Researcher: The target is an AAA-ATPase-like domain-containing protein from Bacillota, possibly just one domain of it: MLAEFFDITKDSREIFKDTAVMHTSTADDINRYPTIFLTFADAKGSKENIIYQIKSQLMTAYDTYAHVYEELRTFERVKLERISTGLMEEENVSLDKLTNAISFLMLKCHQYYGKKVMLFIDE

The starting binder is a nanobody, numbered sequentially along its chain: EVQLVESGGGLVQAGGSLRLSCAASGSISSAYAMGWYRQAPGKQRVVVASIFKSGTAVYSNSVKGRFTISRDNAKNTVYLQMNSLKPEDTAVYYCWLALRLTNQYWGQGTQVTVSS

Backbone model:
């Protein structure tokens, strides 16, 4: 999986040790990028199921990258806390709130690591 | 595992006040967020107020200005001061704690009934 190759929070060297990519200059990129992986593959049926799956994946991503928002300005901390509240609610979250949650995490990861954030969307 | 026990609920006349308490079985100083949700009959459980590790409090629009959330880390307790109570505040109030976004704990709930 491409996401697992780039993901800075993983150690994927054993998984990829015998693959063709490890014989290219791209091998230097293994586990070097902040990475967010979102999938709809298991979200069947209703819009509500898709929203739930994305919410759950974002909550996990926010926990995985909690260290990137330790040093926030006051207004950014308020924004983080409102986003977090929305993600933890059991009722419907609007697509706008999901988009804002994705954008905020990508921005904080980019600022923390000084690198582009890999966003993988699997349908 | 964290156990949460609410107290302070009851019957109160409209315009009155109540103070809810939620005692935690372990330290709350490292919790990402704590707060109060409520559930009226036949409705979904919704957030009333949250207080974050930073000390920031966030309130639903329906209670802003009337309710105040606070916490005492030394006593592992979170409070909800409810003033100017209205019949629409009638609900079961649940204490809630998130160690992380994906690791949340709930109390058993305490009934608040506001009579007209």
């Amino acid at each position: 999986m491409l996401a697992e190759f780039f993901d800075i929070t993983k150690d994927s060297r054993e998984i990829f040790k015998d693959t063709a990519v490890m014989h290219t200059s791209t091998a230097d990129d293994i586990n070097r990028y902040p990475t967010i992986f979102l999938t709809f593959a298991d979200a069947k049926g209703s819009k509500e199921n898709i929203i739930y799956q994305i919410k759950s994946q974002l909550m996990t991503a926010y926990d995985t990258y909690a260290h990137v928002y330790e040093e926030l300005r006051t207004f950014e901390r308020v924004k983080l806390e409102r986003i977090s509240t929305g993600l933890m609610e059991e009722e419907n979250v609007s697509l706008d709130k999901l988009t804002n949650a994705i954008s905020f995490l990508m921005l904080k990861c980019h600022q923390y690591y000084g690198k582009k954030v890999m966003l993988f969307i699997d349908e | 595992e964290v156990q949460l026990v609410e107290s302070g609920g009851g019957l109160v006349q409209a315009g009155g006040s109540l103070r809810l308490s939620c005692a935690a079985s372990g330290s709350i100083s490292s919790a990402y967020a704590m707060g109060w949700y409520r559930q009226a009959p036949g409705k979904q459980r919704v957030v009333v107020a949250s207080i974050f590790k930073s000390g920031t409090a966030v309130y639903s629009n329906s209670v802003k200005g009337r309710f105040t959330i606070s916490r005492d880390n030394a006593k592992n307790t979170v409070y909800l001061q409810m003033n100017s109570l209205k019949p629409e505040d009638t609900a079961v109030y649940y204490c809630w704690l998130a160690l992380r976004l994906t690791n949340q704990y709930w109390g058993q709930g305490t009934q608040v009934t506001v009579s007209s």

Modeller: All structures and binding outcomes here are predictions, with no experimental measurements behind them.

Researcher: True or false: with F52Y+L101N, predicted binding falls below that of the starting binder.

Modeller: True, and the start remains the working design. Originally, the binder's F52 in CDR2 rests against target E81. Its L101 in CDR3 nestles among target M59, Y62, S84 and M88, with a backbone hydrogen bond to D63. Both replacements add polarity, but the variant has no reliable pose, and their effects cannot be separated.

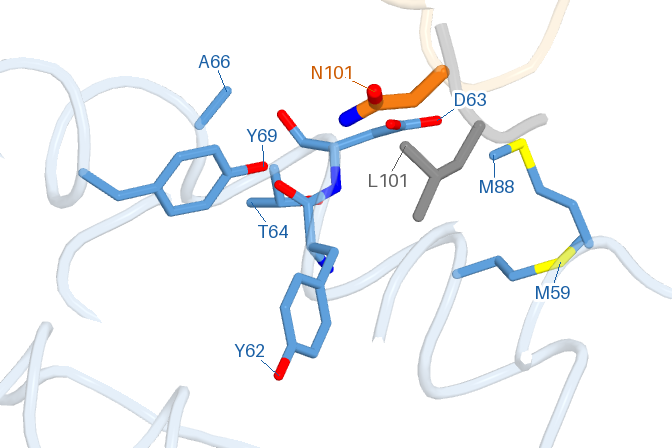
L101N laid onto the earlier pose near target M59, Y62, D63 and M88, with the old side chain gray, the new one orange and target residues blue. Throughout, dashed lines are the polar contacts of just the one model drawn; the text follows the consensus of the predictions, so the two can differ.

Researcher: Would you expect L101Y alone to destabilise the complex?

Modeller: Yes, it is likely destabilised, and no convincing pose emerges. The largely hydrophobic site around leucine may not accommodate a bigger ring with a polar tip.

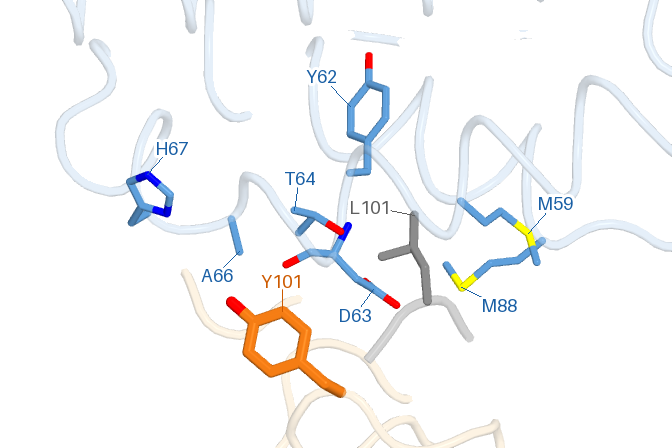
L101Y laid onto the earlier pose near target M59, Y62, D63 and M88.

Researcher: Tag Y32F+T56H: better, worse or tie?

Modeller: Far better in the prediction, so it becomes the working design. In CDR1, binder Y32 touches and hydrogen-bonds to target S84; phenylalanine gives up the bond but contacts both S84 and hydrophobic M88. In CDR2, T56 merely rests against target E81, whereas histidine hydrogen-bonds to it and touches V78. Either change could explain the gain, which comes despite a lost salt bridge between framework R45 and target E90.

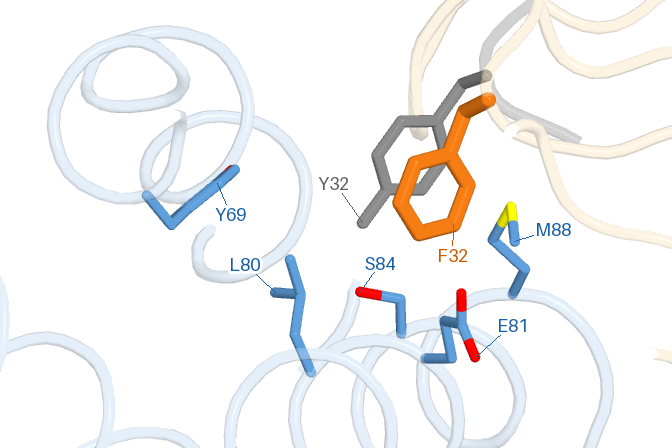
Y32F near target L80, E81, S84 and M88.

Researcher: True or false: S54T+R100A weakens predicted binding.

Modeller: True, greatly, and the pose becomes uncertain. In the working design, CDR2's S54 hydrogen-bonds to target E81, and CDR3's R100 lies against target D63. Threonine keeps a hydroxyl but adds bulk, while alanine removes a long, positive side chain beside an acid. Either could be costly.

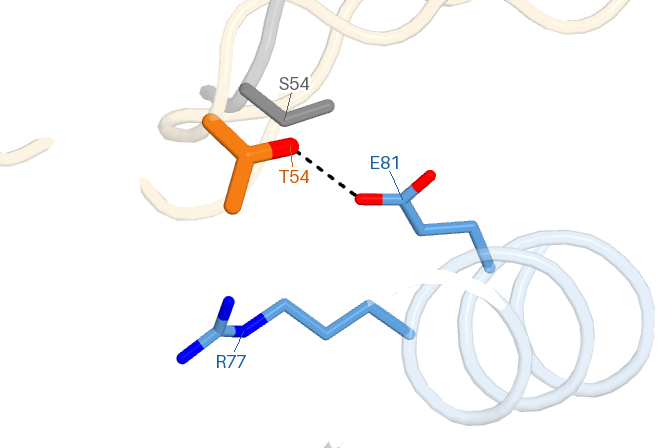
S54T near target R77 and E81.

Researcher: Should V58L destabilise the complex?

Modeller: No, it likely stabilises it, and we carry it forward. Valine at this CDR2 position makes no consistent contact. Leucine reaches target E81 and R82, probably because its extra carbon lets it meet the nonpolar stems of those charged side chains.

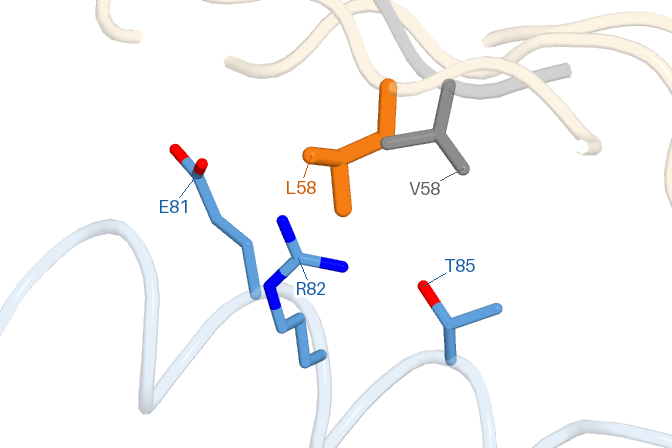
V58L near target E81, R82 and T85.

Researcher: Better, worse or tie for S30N+H56N?

Modeller: Better, as modelled, and both join the working design. Binder position 30, in CDR1, has no stable target contact before or after. N56 keeps histidine's contact and hydrogen bond with E81 but loses V78, and binder F32 loses a contact with target L80. An amide suits a carboxylate partner, but these contacts do not explain the gain.

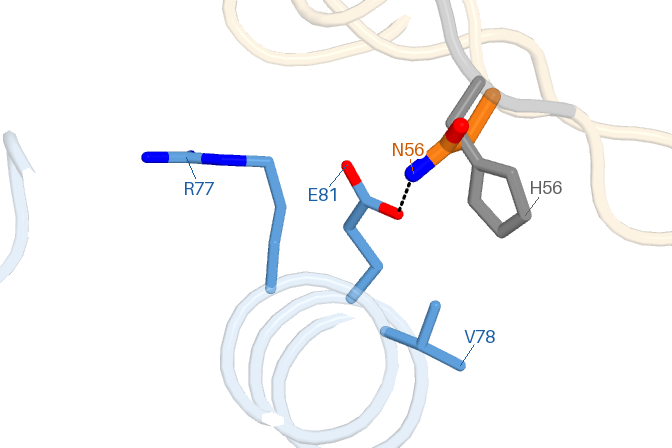
H56N near target R77, V78 and E81.

Researcher: True or false: S54A+L101Y is predicted to bind less well than the working design.

Modeller: True, far less well, with no dependable pose. Binder S54 touches target R77 and hydrogen-bonds to E81, a bond alanine's side chain cannot make. L101Y is already unfavorable alone in the starting binder, so the cost of S54A remains unclear.

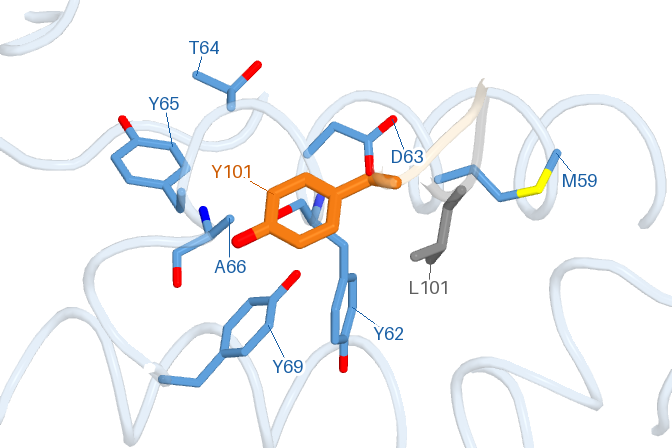
L101Y laid onto the earlier pose near target M59, Y62 and D63.

Researcher: Would you expect F52L+R100H to destabilise the complex?

Modeller: Yes, likely by a lot, and the binder sits differently. Position 52 leaves target E81 and only grazes M88 and E89. Position 100 leaves D63 to lie against L80 and E81, hydrogen-bonding to the latter. A new bond in a rearranged complex need not make up for the original fit.

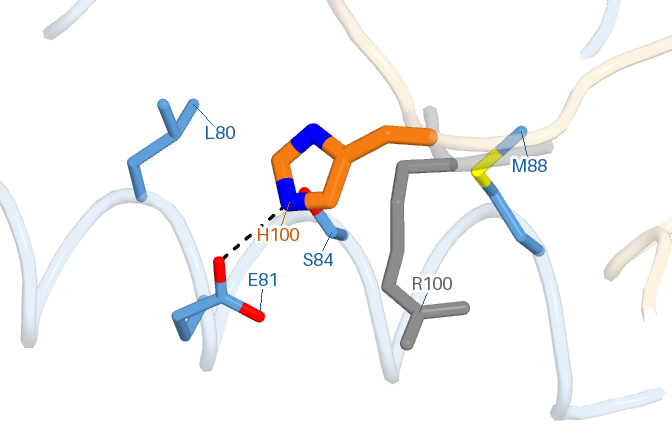
R100H near target L80, E81, S84 and M88, with the old binder laid onto the new pose.

Researcher: Which tag fits N56T+L58V: better, worse or tie?

Modeller: Much worse in the prediction. Both positions return to their starting residues. T56 touches target E81 without hydrogen-bonding to it, and V58 loses leucine's contact with R82. Binder F32 gains a contact with L80, and R100 a hydrogen bond to the D63 backbone, but these apparently cannot compensate.

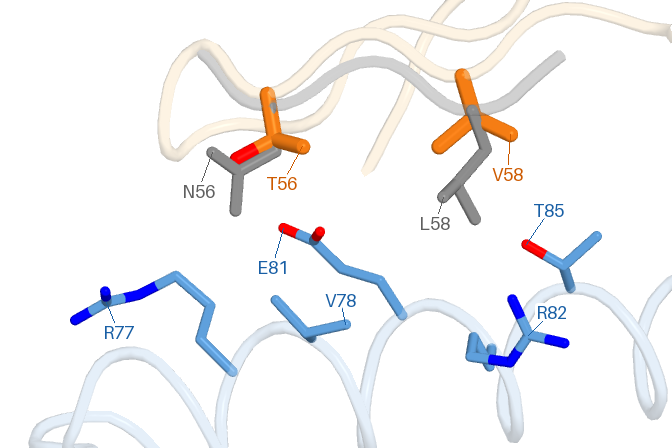
N56T+L58V near target R77, V78, E81, R82 and T85.

Researcher: True or false: R100H by itself lowers predicted affinity.

Modeller: True, sharply, and no trustworthy pose remains. Arginine lies against target D63, while histidine is shorter and mostly neutral. Reach, positive charge or both probably matter here, and this replacement could be enough to explain the F52L+R100H result.

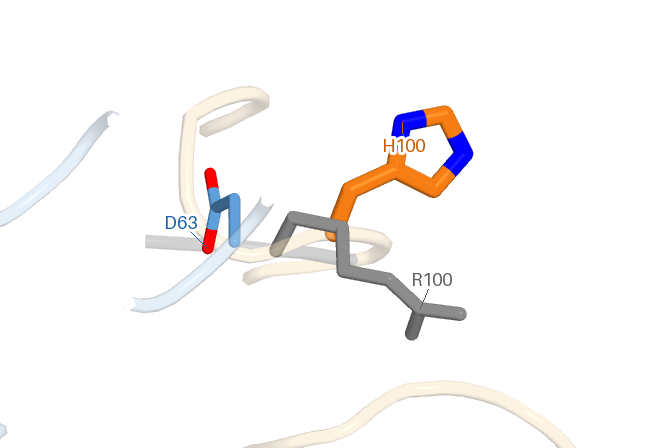
R100H laid onto the earlier pose near target D63.

Researcher: Is T102G likely to destabilise the complex?

Modeller: Yes, severely, leaving the modelled pose in doubt. CDR3's T102 contacts target M59 and T60 and hydrogen-bonds to D63 through both backbone and side chain. Glycine removes the side-chain interactions and may also loosen the loop.

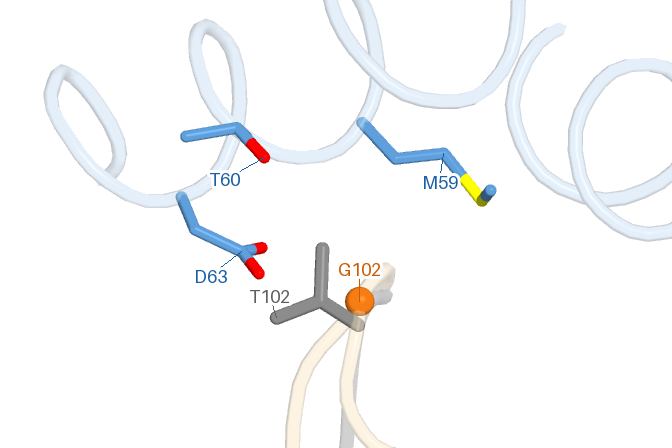
T102G near target M59, T60 and D63.

Researcher: Tag W96R+T102Y as better, worse or tie.

Modeller: Far worse as computed, without a credible pose. Binder W96 in CDR3 lies against target M88, and arginine would put a charge on that nonpolar surface. Tyrosine at 102 keeps a hydroxyl, but perhaps too far out to bond with D63 as threonine does. Neither can be singled out.

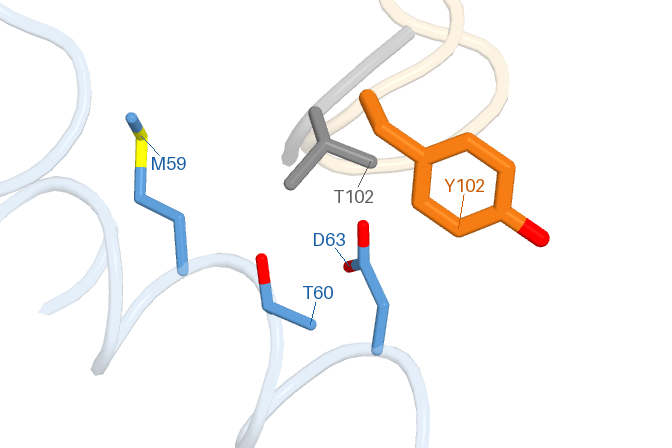
T102Y laid onto the earlier pose near target M59, T60 and D63.

Researcher: True or false: with N56V, the binder's predicted hold on the target weakens.

Modeller: True, considerably. Valine still touches target E81, but asparagine's hydrogen bond is gone. This single replacement suggests that the bond matters. Threonine also touches without bonding, so a polar group apparently needs the right reach and orientation too.

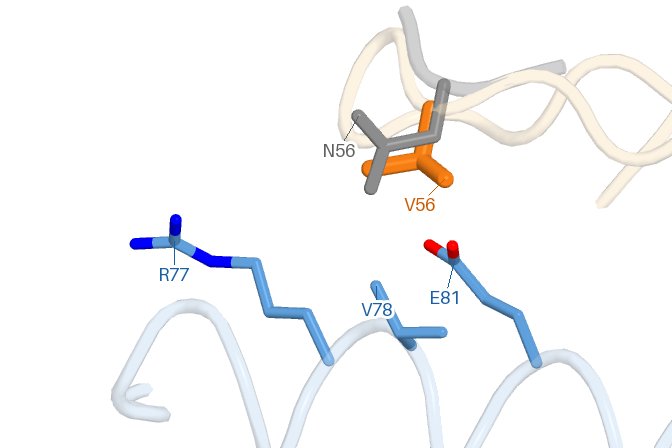
N56V near target R77, V78 and E81.

Researcher: Do you expect F52L+N56Y to destabilise the complex?

Modeller: Yes, a large loss of stability is predicted, and the pose is unresolved. Both binder positions normally meet target E81. Leucine removes the flat ring at 52, while tyrosine replaces a compact hydrogen-bond donor with a bulky one. Either may spoil the fit.

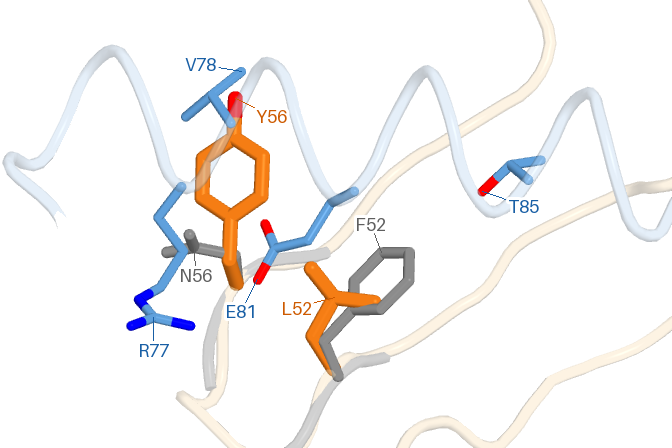
F52L+N56Y laid onto the earlier pose near target R77, V78, E81 and T85.

Researcher: And F32R: better, worse or tie?

Modeller: Much worse in the model, with a changed pose. Phenylalanine covers target S84 and M88. Arginine instead touches T60 and sits near target K10, another positive charge. The original patch seems to prefer an uncharged ring.

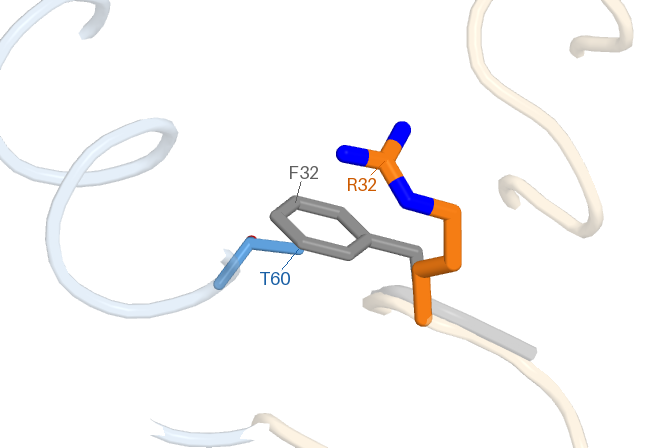
F32R near target T60, with the old binder laid onto the new pose.

Researcher: True or false: Q104M reduces predicted binding.

Modeller: True, by a wide margin. Both side chains at this CDR3 position touch target M88, so the local contact does not explain it. Elsewhere, binder F32 loses M88, S54 loses R77, and R45 loses its salt bridge to E90, which the working design has regained. Glutamine may help position the binder as a whole.

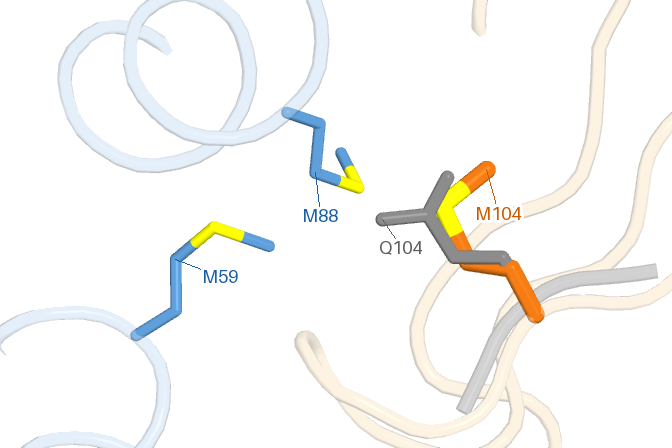
Q104M near target M59 and M88.

Researcher: Would F52Y+R100D be expected to destabilise the complex?

Modeller: Yes, strongly, and no clear pose is found. Aspartate at binder position 100 would put a negative charge near target D63, plausibly repelling it. Tyrosine adds a hydroxyl to the ring beside E81, but its own effect is unknown because position 52 never changes alone.

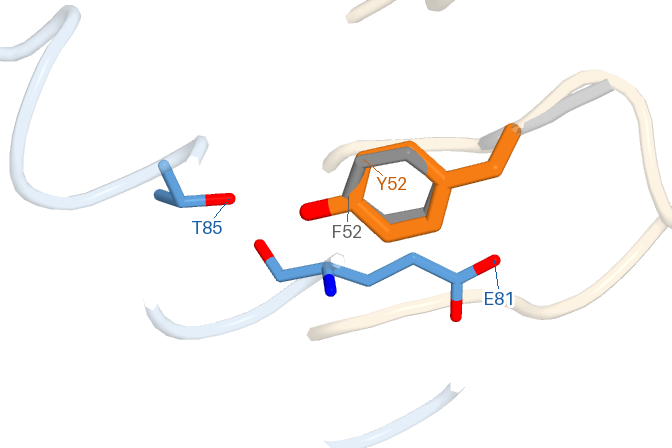
F52Y laid onto the earlier pose near target E81 and T85.

Researcher: Better, worse or tie with L101Q?

Modeller: Far worse by prediction, with no settled pose. Glutamine brings a polar amide to where leucine meets target M59, Y62, S84 and M88. Together with the asparagine and tyrosine variants, this suggests a site that prefers a medium-sized, nonpolar side chain.

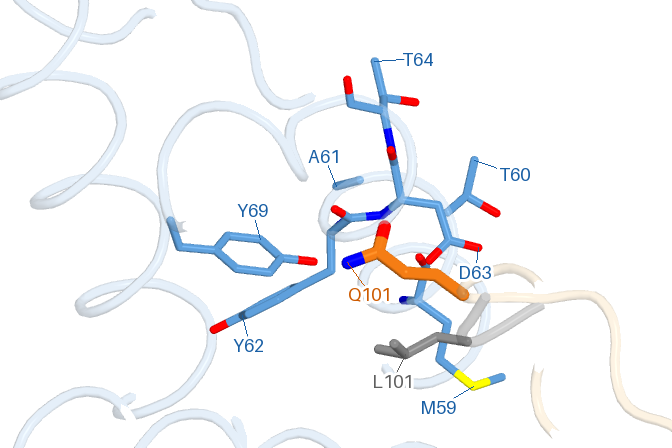
L101Q laid onto the earlier pose near target M59, Y62 and D63.

Researcher: Which design comes out best overall?

Modeller: The one carrying S30N+Y32F+T56N+V58L. Its predicted binding is far better than the start's, and its interface is modelled with confidence: EVQLVESGGGLVQAGGSLRLSCAASGSISNAFAMGWYRQAPGKQRVVVASIFKSGNALYSNSVKGRFTISRDNAKNTVYLQMNSLKPEDTAVYYCWLALRLTNQYWGQGTQVTVSS

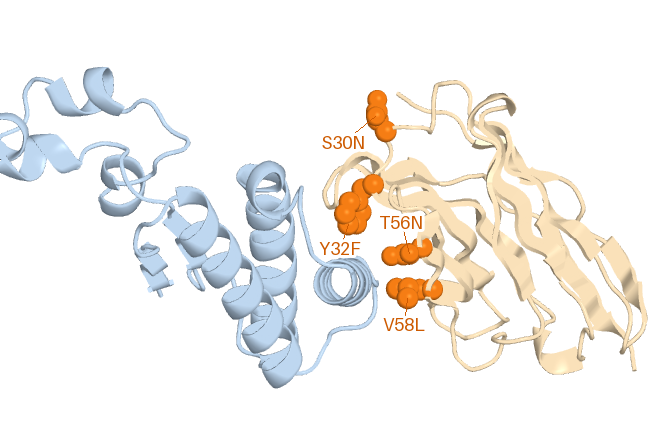
The whole final complex, with the target pale blue, the binder pale orange and side chains that differ from the start as orange spheres.

Researcher: What does this target want from a binder?

Modeller: The predictions favor nonpolar cover around target M59, Y62 and M88, with well-placed hydrogen bonds to two acids on its helices, D63 and E81. On the binder, L101, F32 and W96 supply that cover, and Q104 also meets M88. At D63, the preference is for long, positive R100 and small, hydroxyl-bearing T102. At E81, it is for compact donors, S54 and N56, beside the F52 ring, while L58 extends the interface to R82. Support for F52, S54 and W96 is less direct, since they change only in pairs, and N30 has no evident role.

The predictions argue against polar or bulky side chains at 101, arginine at 32, shorter residues at 58 or 100, glycine at 102 and losing the hydrogen bond at 56. They also favor keeping glutamine at 104 over methionine, even though its neighbor on the target is hydrophobic.